# Nanobody variants against the KH-like domain of Der

An aspartate lies one helical turn from a lysine on the KH-like domain of the GTPase Der from Flavobacterium johnsoniae, presenting a binder with opposite charges side by side. Several tyrosines surround the pair.

Target sequence: QRISTSKFNEYMLKVIEAYPPPAMKGKYVKIKYCMQLPTQTPQFVFFANLPQYVKEPYKRYLENKIRDNWDFAGVPIDIYIREK

Starting nanobody: AVQLQASGGGFVQPGGSLRLSCAASGFFFSVFDMGWFRQAPGKEREFVSAITSGGGRAYYADSVKGRFTISRDNSKNTVYLQMNSLRAEDTATYYCARLEPGQRGSLGGGSGYAVWGQGTQVTVSS

Predicted structure:
Amino acid sequence: QRISTSKFNEYMLKVIEAYPPPAMKGKYVKIKYCMQLPTQTPQFVFFANLPQYVKEPYKRYLENKIRDNWDFAGVPIDIYIREK
Amino acid sequence: AVQLQASGGGFVQPGGSLRLSCAASGFFFSVFDMGWFRQAPGKEREFVSAITSGGGRAYYADSVKGRFTISRDNSKNTVYLQMNSLRAEDTATYYCARLEPGQRGSLGGGSGYAVWGQGTQVTVSS
């Protein structure tokens, strides 16, 4: 299944607004853009100002919301956090 | 303000049907998991059903499986509970609730839900 970048951003940015990444060492992590990569397996990238501070529990939250809105049952999902 | 407003309760005979609605406002409804709970007089509140934010997965207490169906319409900010083949033991006040973010492990228990609607009474009697 391939999700358009516009649909993916529309839903997932609201997901992030509802529960933003935790602040780390007094610094706020912001994610302003995301997309599915054009790969055979489902891979998603989220662009953050401070990607090193987006930890596994938060990535699990993002994965759960992706699976809530799009059918990837039984398929591993990869989530990458990249700068800008 | 964040609000959940349950409706659709009433008096019905055994074997009858009711459809409950829960209208949400004040938050981005489509990104939250939602649940239904019920409480009969003299009993503790119990889990009835839950549905994930995208509607792709539904969960049911054993006592209602096959008789109740949870659904949601994200365009109307509403979650529904279709209750068929009603029995006297289904008599209770029914509550809708919003699961807090990151609390999916508590989906079937009340501890992960912090926003609750006002109840709607369902009475099943001959």

All structures and outcomes here are computed, and none has been checked by experiment. Numbering is sequential along each chain, with no antibody scheme. Each design is compared with the template, the best design so far. Residues belong to the nanobody unless marked as the target's.

## Tyrosine in place of Ser53, asparagine in place of Arg104

Ser53 in CDR2 hydrogen-bonds to target Tyr11 and Asp68, the aspartate of the charged pair. Arg104 in CDR3 forms a salt bridge with that aspartate, close to the like charge of target Lys65. The modelled interaction gets much weaker, and no reliable pose emerges. Crowding by the ring and loss of the positive charge could both contribute.

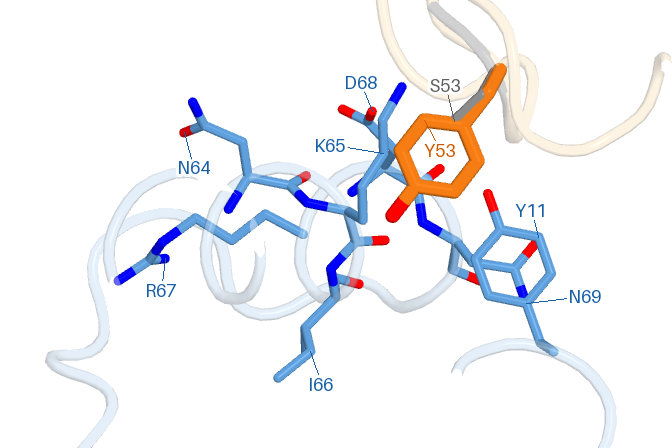
Tyrosine (orange) in place of Ser53 (gray), overlaid on the template's pose, with target residues including Tyr11 and Asp68 in blue. Throughout, dashed lines are the polar contacts of just the one model drawn; the discussion ignores those that don't recur across predictions.

## Tyrosine in place of Phe28, glutamate in place of Ser30

In CDR1, Phe28 rests against target Lys14 and Glu17, and Ser30 makes a backbone hydrogen bond with target Tyr11. Together the changes make the modelled interaction much stronger, and this design becomes the template. The earlier contacts persist, while Tyr28 adds a hydrogen bond to target Glu17 and Glu30 a salt bridge to target Lys14. Either could explain the gain, since each gives a charged side chain a partner.

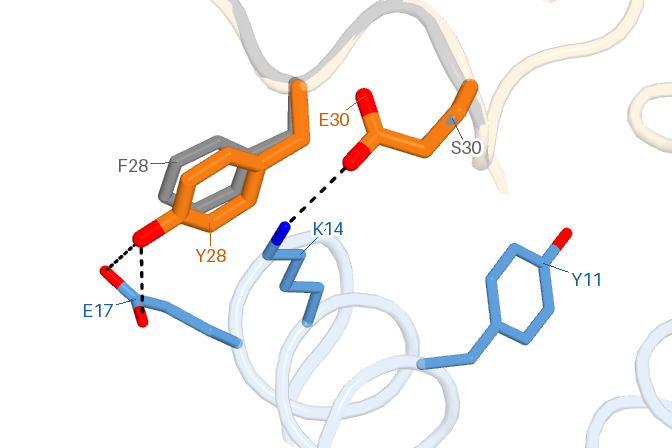
Tyrosine in place of Phe28 and glutamate in place of Ser30, with target Tyr11, Lys14 and Glu17.

## Tyrosine in place of Gly56

Gly56 in CDR2 only grazes target Asp68. The modelled interaction stays about the same, so the template is kept. The new ring lies against target Asn69, a polar side chain that probably offers it little to bury.

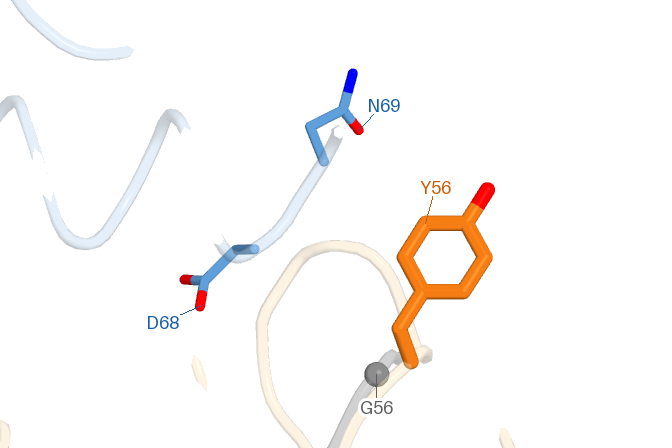
Tyrosine in place of Gly56, with target Asp68 and Asn69.

## Valine in place of Thr52, leucine in place of Pro101, lysine in place of Arg104

Thr52 in CDR2 brushes target Asp68, Arg104 pairs with that aspartate, and Pro101 in CDR3 sits against target Tyr19 and Tyr61. The result is a weaker modelled interaction.

Val52 meets target Asp68, Lys104 keeps the salt bridge, and Leu101 reaches target Ala18 as well as both tyrosines. Gly54 gains a backbone hydrogen bond to target Asp68, but Ser53 loses its bond to that residue and Phe32 leaves target Ala18. These indirect losses may outweigh the gains.

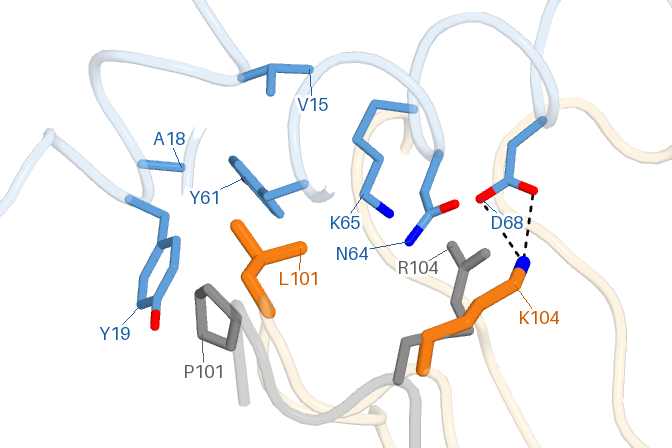
Leucine in place of Pro101 and lysine in place of Arg104, with target Ala18, Tyr19, Tyr61 and Asp68.

## Valine in place of Gly102

Gly102 in CDR3 has only marginal contact with target Tyr19 and Tyr61. With valine, the modelled interaction weakens. The side chain lies against both rings, so the contacts do not explain the loss; its branching may strain the loop.

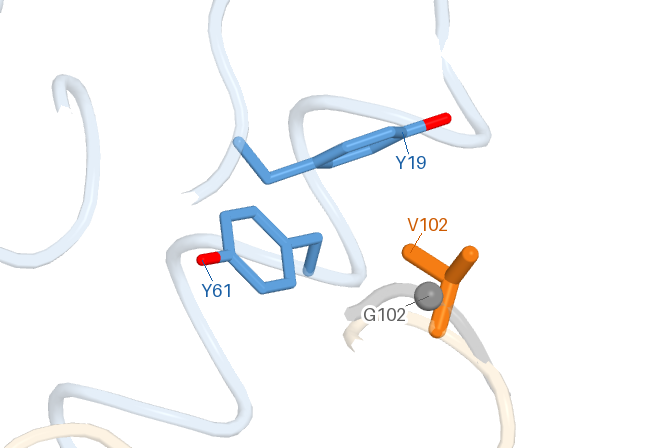
Valine in place of Gly102, with target Tyr19 and Tyr61.

## Aspartate in place of Tyr28, tyrosine in place of Ser53, tryptophan in place of Gly102

Tyr28 lies along target Lys14 and Glu17, Ser53 bonds to target Tyr11 and Asp68, and Gly102 skims target Tyr19 and Tyr61. The modelled interaction becomes far weaker, leaving the nanobody's placement uncertain. Target Glu17 might repel Asp28, and either new ring might lack room.

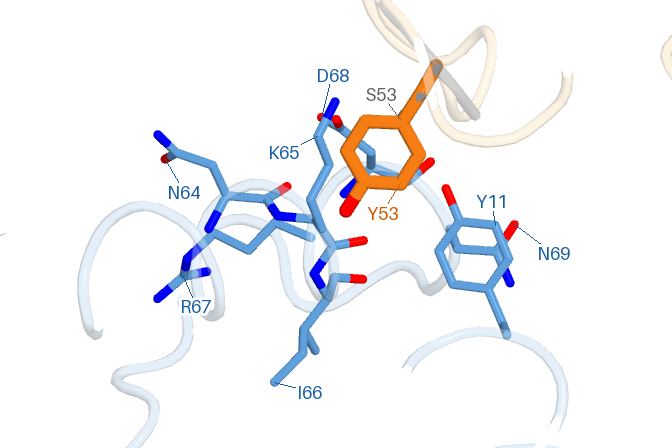
Tyrosine in place of Ser53, overlaid on the template's pose near target Tyr11, Lys65 and Asp68.

## Aspartate in place of Glu30, methionine in place of Gly102

Glu30 bonds to target Tyr11 and Lys14, while Gly102 hardly reaches target Tyr19 and Tyr61. The modelled interaction is essentially unchanged, and neither change is kept. Asp30 preserves both bonds and leans on target Tyr11, and Met102 touches target Tyr19, Pro57 and Tyr61. Flexible methionine may fit more easily than valine, although the two changes could also offset each other.

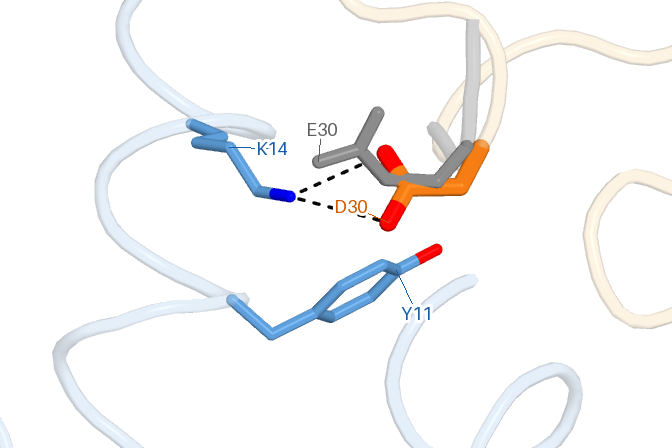
Aspartate in place of Glu30, with target Tyr11 and Lys14.

## Tryptophan in place of Tyr28, phenylalanine in place of Asp33, tryptophan in place of Pro101

Tyr28 hydrogen-bonds to target Glu17, Asp33 in CDR1 forms a salt bridge with target Lys65, and Pro101 meets target Tyr19 and Tyr61. A much weaker modelled interaction follows, without a dependable pose. Added bulk and the removal of polar bonding groups are both plausible causes.

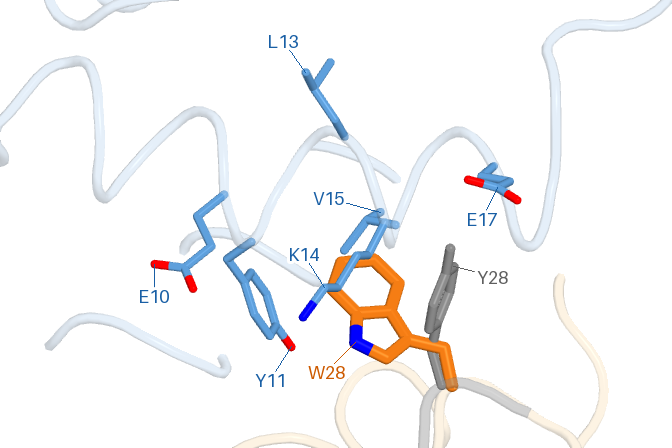
Tryptophan in place of Tyr28, overlaid on the template's pose near target Lys14 and Glu17.

## Phenylalanine in place of Tyr28, asparagine in place of Gly54, valine in place of Pro101

Tyr28 bonds to target Glu17, Gly54 in CDR2 grazes target Asp68 and Asn69, and Pro101 rests on target Tyr19 and Tyr61. The modelled interaction weakens sharply, and the pose is too uncertain to read. Phenylalanine lacks the bonding hydroxyl, and replacing glycine and proline may reshape two loops.

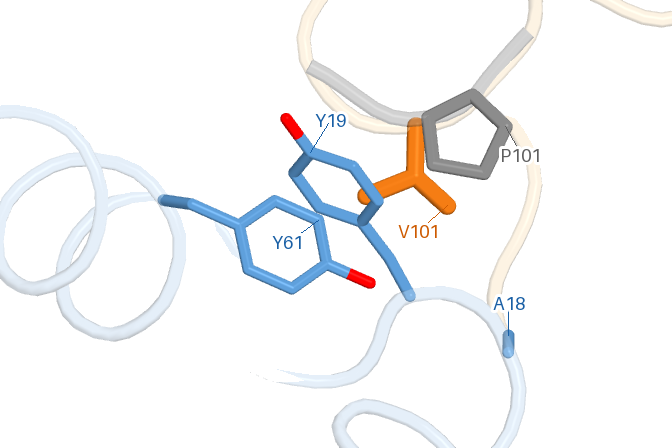
Valine in place of Pro101, overlaid on the template's pose near target Ala18, Tyr19 and Tyr61.

## Aspartate in place of Ser53

Ser53 hydrogen-bonds to target Tyr11 and Asp68. This change alone makes the modelled interaction much weaker, with no trustworthy pose. It probably puts a negative charge beside the target's aspartate, where serine supplies a small, neutral hydrogen-bond donor. Limited room would also fit the designs with tyrosine here.

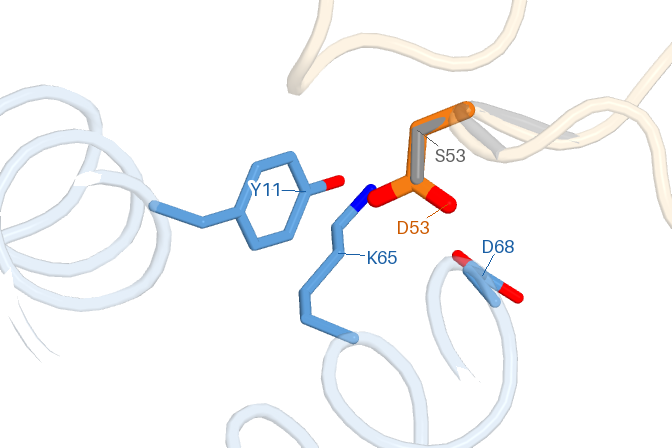
Aspartate in place of Ser53, overlaid on the template's pose near target Tyr11, Lys65 and Asp68.

## Alanine in place of Gly55, arginine in place of Pro101

Gly55 in CDR2 lightly touches target Asp68, and Pro101 contacts target Tyr19 and Tyr61. The modelled interaction comes out far weaker. Ala55 gains backbone hydrogen bonds with target Asp68 and Asn69, as does Gly54 with target Tyr11. Arg101, however, lies on target Ala18 and Tyr19 and gives up target Tyr61. A long, charged chain may be a poor substitute for proline on this aromatic patch.

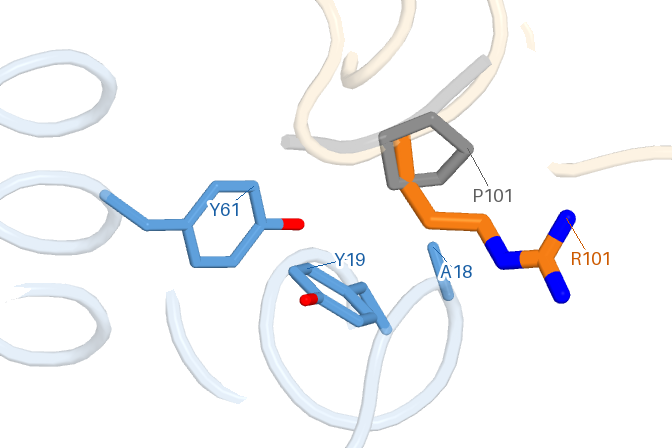
Arginine in place of Pro101, with target Ala18, Tyr19 and Tyr61.

## Aspartate in place of Gly105

Gly105 in CDR3 has no consistent contact with the target. Aspartate strengthens the modelled interaction and is carried into the template. It forms a salt bridge with target Arg60, which likely helps by extending the interface to a previously unengaged charge.

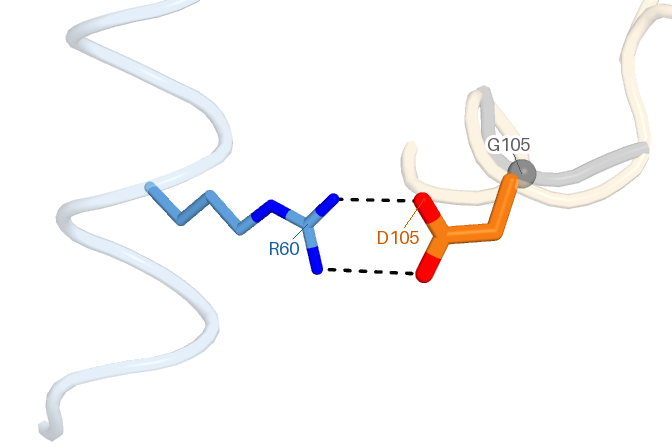
Aspartate in place of Gly105, with target Arg60.

## Isoleucine in place of Pro101, histidine in place of Arg104

Pro101 lies against target Tyr19 and Tyr61, and Arg104 pairs with target Asp68. The modelled interaction is greatly weakened, and no clear pose results. Isoleucine lacks proline's backbone constraint, while histidine is shorter than arginine and mostly neutral, so CDR3 may lose both footholds.

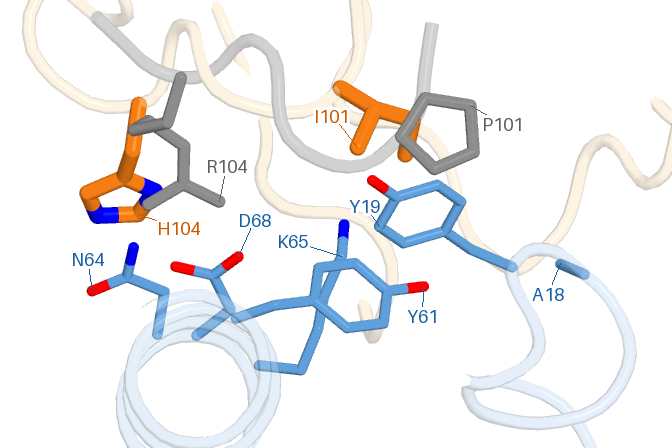
Isoleucine in place of Pro101 and histidine in place of Arg104, overlaid on the template's pose near target Tyr19, Tyr61 and Asp68.

## Aspartate in place of Glu30, leucine in place of Gly55, valine in place of Gly110

Glu30 engages target Tyr11 and Lys14. In this template, neither Gly55 nor CDR3's Gly110 keeps a contact with the target. The modelled interaction gets much stronger, and all three changes enter the template.

Asp30 retains the backbone hydrogen bond and salt bridge. Leu55 rests on target Asn69 and bonds backbone to backbone with target Asp68, while Gly54 gains a backbone hydrogen bond to target Tyr11. Val110 makes no lasting contact. Closer seating of CDR2 is a plausible cause, but no change is isolated, and similar backbone bonds do not rescue the design with Ala55 and Arg101.

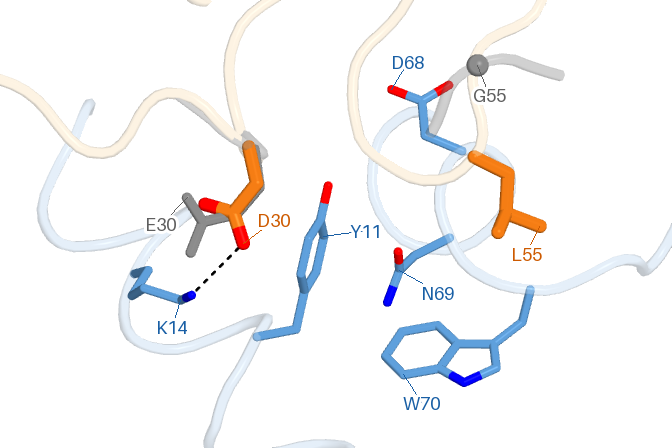
Aspartate in place of Glu30 and leucine in place of Gly55, with target Tyr11, Lys14, Asp68 and Asn69.

## Glutamate in place of Asp30, lysine in place of Arg104

Asp30 bonds to target Tyr11 and Lys14, and Arg104 to target Asp68. The modelled interaction turns weaker. Both salt bridges survive, and contacts appear between Lys104 and target Asn64, Leu55 and target Trp70 and Asp71, and Arg57 and the backbone of target Arg67. Position 30, however, loses its backbone bond to target Tyr11. That loss, or the absence of arginine's broad bonding group, may matter more than the added contacts.

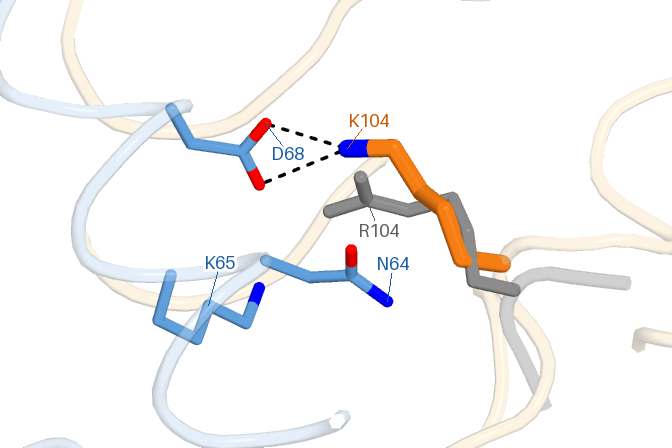
Lysine in place of Arg104, with target Asn64, Lys65 and Asp68.

## Glycine in place of Tyr28, proline in place of Asp33, tyrosine in place of Ser53

Tyr28 covers target Lys14 and Glu17, Asp33 pairs with target Lys65, and Ser53 now bonds to target Tyr11, Lys65 and Asp68. These changes leave the modelled interaction far weaker and the pose unresolved. They probably strip contacts from CDR1 while crowding CDR2.

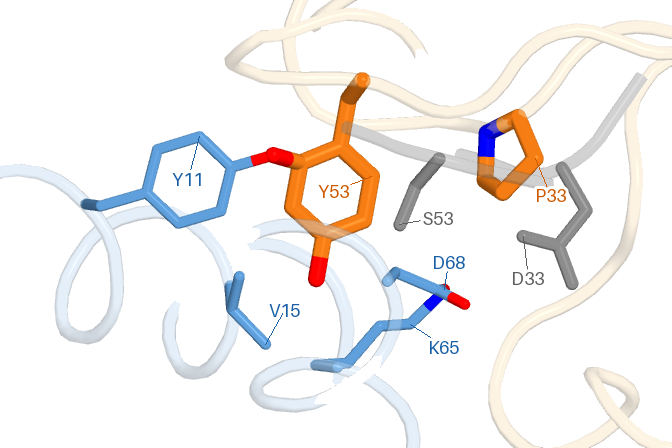
Tyrosine in place of Ser53 and proline in place of Asp33, with target Tyr11, Val15, Lys65 and Asp68.

## Glutamate in place of Asp30, glutamine in place of Arg104, arginine in place of Ser106

Asp30 contacts target Tyr11 and Lys14, Arg104 pairs with target Asp68, and Ser106 in CDR3 has no regular target partner. Here the modelled interaction gets weaker.

Gln104 touches target Asn64 and holds target Asp68 by a hydrogen bond only, and Arg106 finds no partner. Glu30 keeps its salt bridge but loses the bond to target Tyr11, while Tyr28 slips off target Lys14. Leu55 and Arg57 gain the same contacts as in the design with Glu30 and Lys104 on this template, apparently too little to compensate.

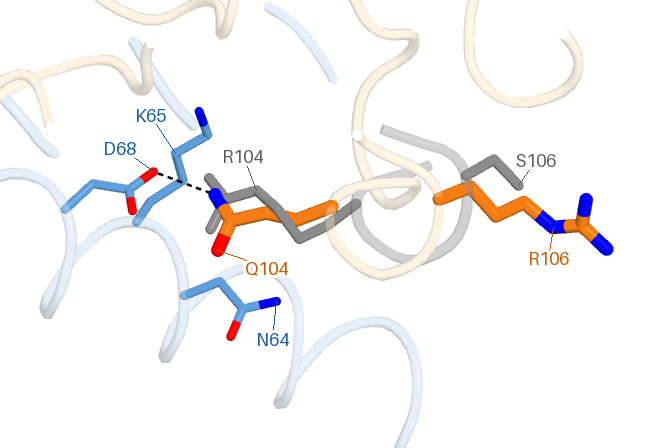
Glutamine in place of Arg104 and arginine in place of Ser106, with target Asn64, Lys65 and Asp68.

## Tryptophan in place of Pro101

Pro101 sits against target Tyr19 and Tyr61. Tryptophan weakens the modelled interaction greatly, even though it touches both rings and target Tyr58 too. The contacts alone do not account for this. Proline's compact shape or its restraint of the loop may be what matters, consistent with every other replacement here.

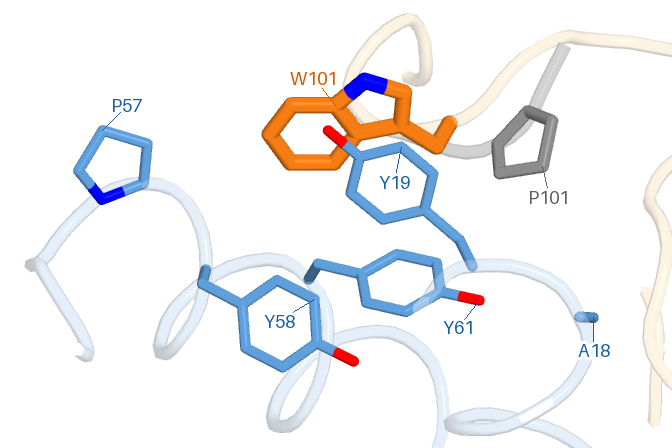
Tryptophan in place of Pro101, with target Tyr19, Tyr58 and Tyr61.

## Glutamate in place of Asp33, phenylalanine in place of Arg104

Asp33 and Arg104 form salt bridges with target Lys65 and Asp68, respectively. The modelled interaction ends up much weaker. Glu33 keeps its bridge, but Phe104 makes no stable contact. Although Leu55 reaches target Trp70 and Asp71, Ser53 loses its bond to target Lys65 and Gly54 its bond to target Tyr11. A disrupted polar network is the likely cause.

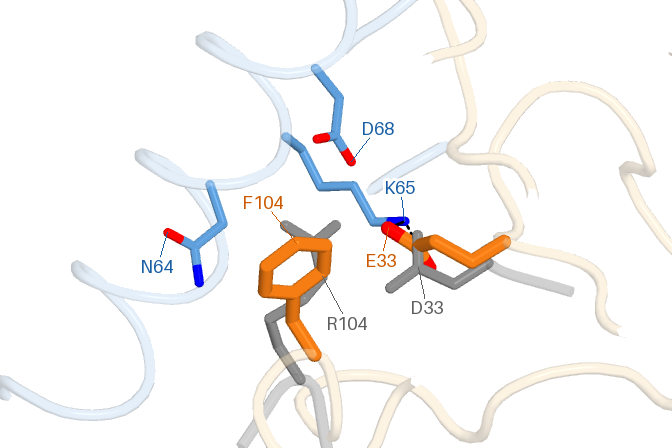
Glutamate in place of Asp33 and phenylalanine in place of Arg104, with target Asn64, Lys65 and Asp68.

## The resulting nanobody

The best design overall carries tyrosine in place of Phe28, aspartate in place of Ser30, leucine in place of Gly55, aspartate in place of Gly105 and valine in place of Gly110. Its modelled interaction is much stronger than the starting nanobody's, and its interface is confidently predicted.

Its sequence: AVQLQASGGGFVQPGGSLRLSCAASGFYFDVFDMGWFRQAPGKEREFVSAITSGLGRAYYADSVKGRFTISRDNSKNTVYLQMNSLRAEDTATYYCARLEPGQRDSLGGVSGYAVWGQGTQVTVSS

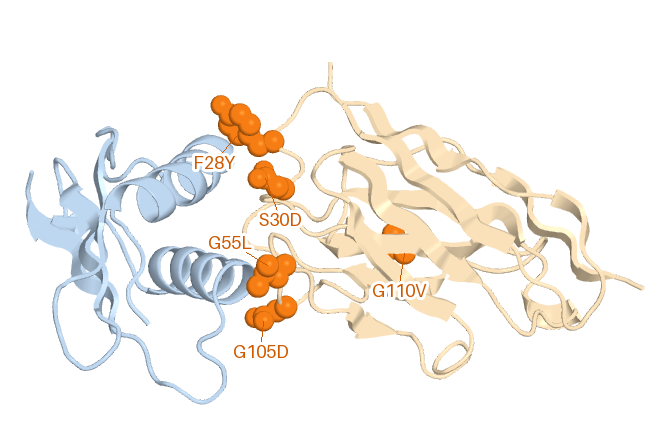
The whole complex, with the target pale blue, the nanobody pale orange and side chains that differ from the start as orange spheres.

## What this target wants from a binder

The predictions favor a polar network around target Lys65 and Asp68: an acid at binder position 33, a small hydroxyl side chain at 53 and arginine at 104. Of these, only Ser53 is tested alone, though every design replacing Arg104 has a weaker modelled interaction.

In CDR1 they favor tyrosine at 28 for target Glu17 and an acid at 30 for target Lys14, with Val31 and Phe32, never varied, providing nonpolar packing. Proline at 101 suits target Tyr19 and Tyr61. Leucine at 55, against target Asn69, is favored as part of a combined change. Aspartate at 105 helps on its own, although its bridge to target Arg60 is not among the best design's main contacts.

The predictions argue against acidic or bulky residues at 53, replacement of Pro101, and valine at 102. They also caution against trading established hydrogen bonds for extra packing, since added contact often accompanies a weaker modelled interaction on this surface.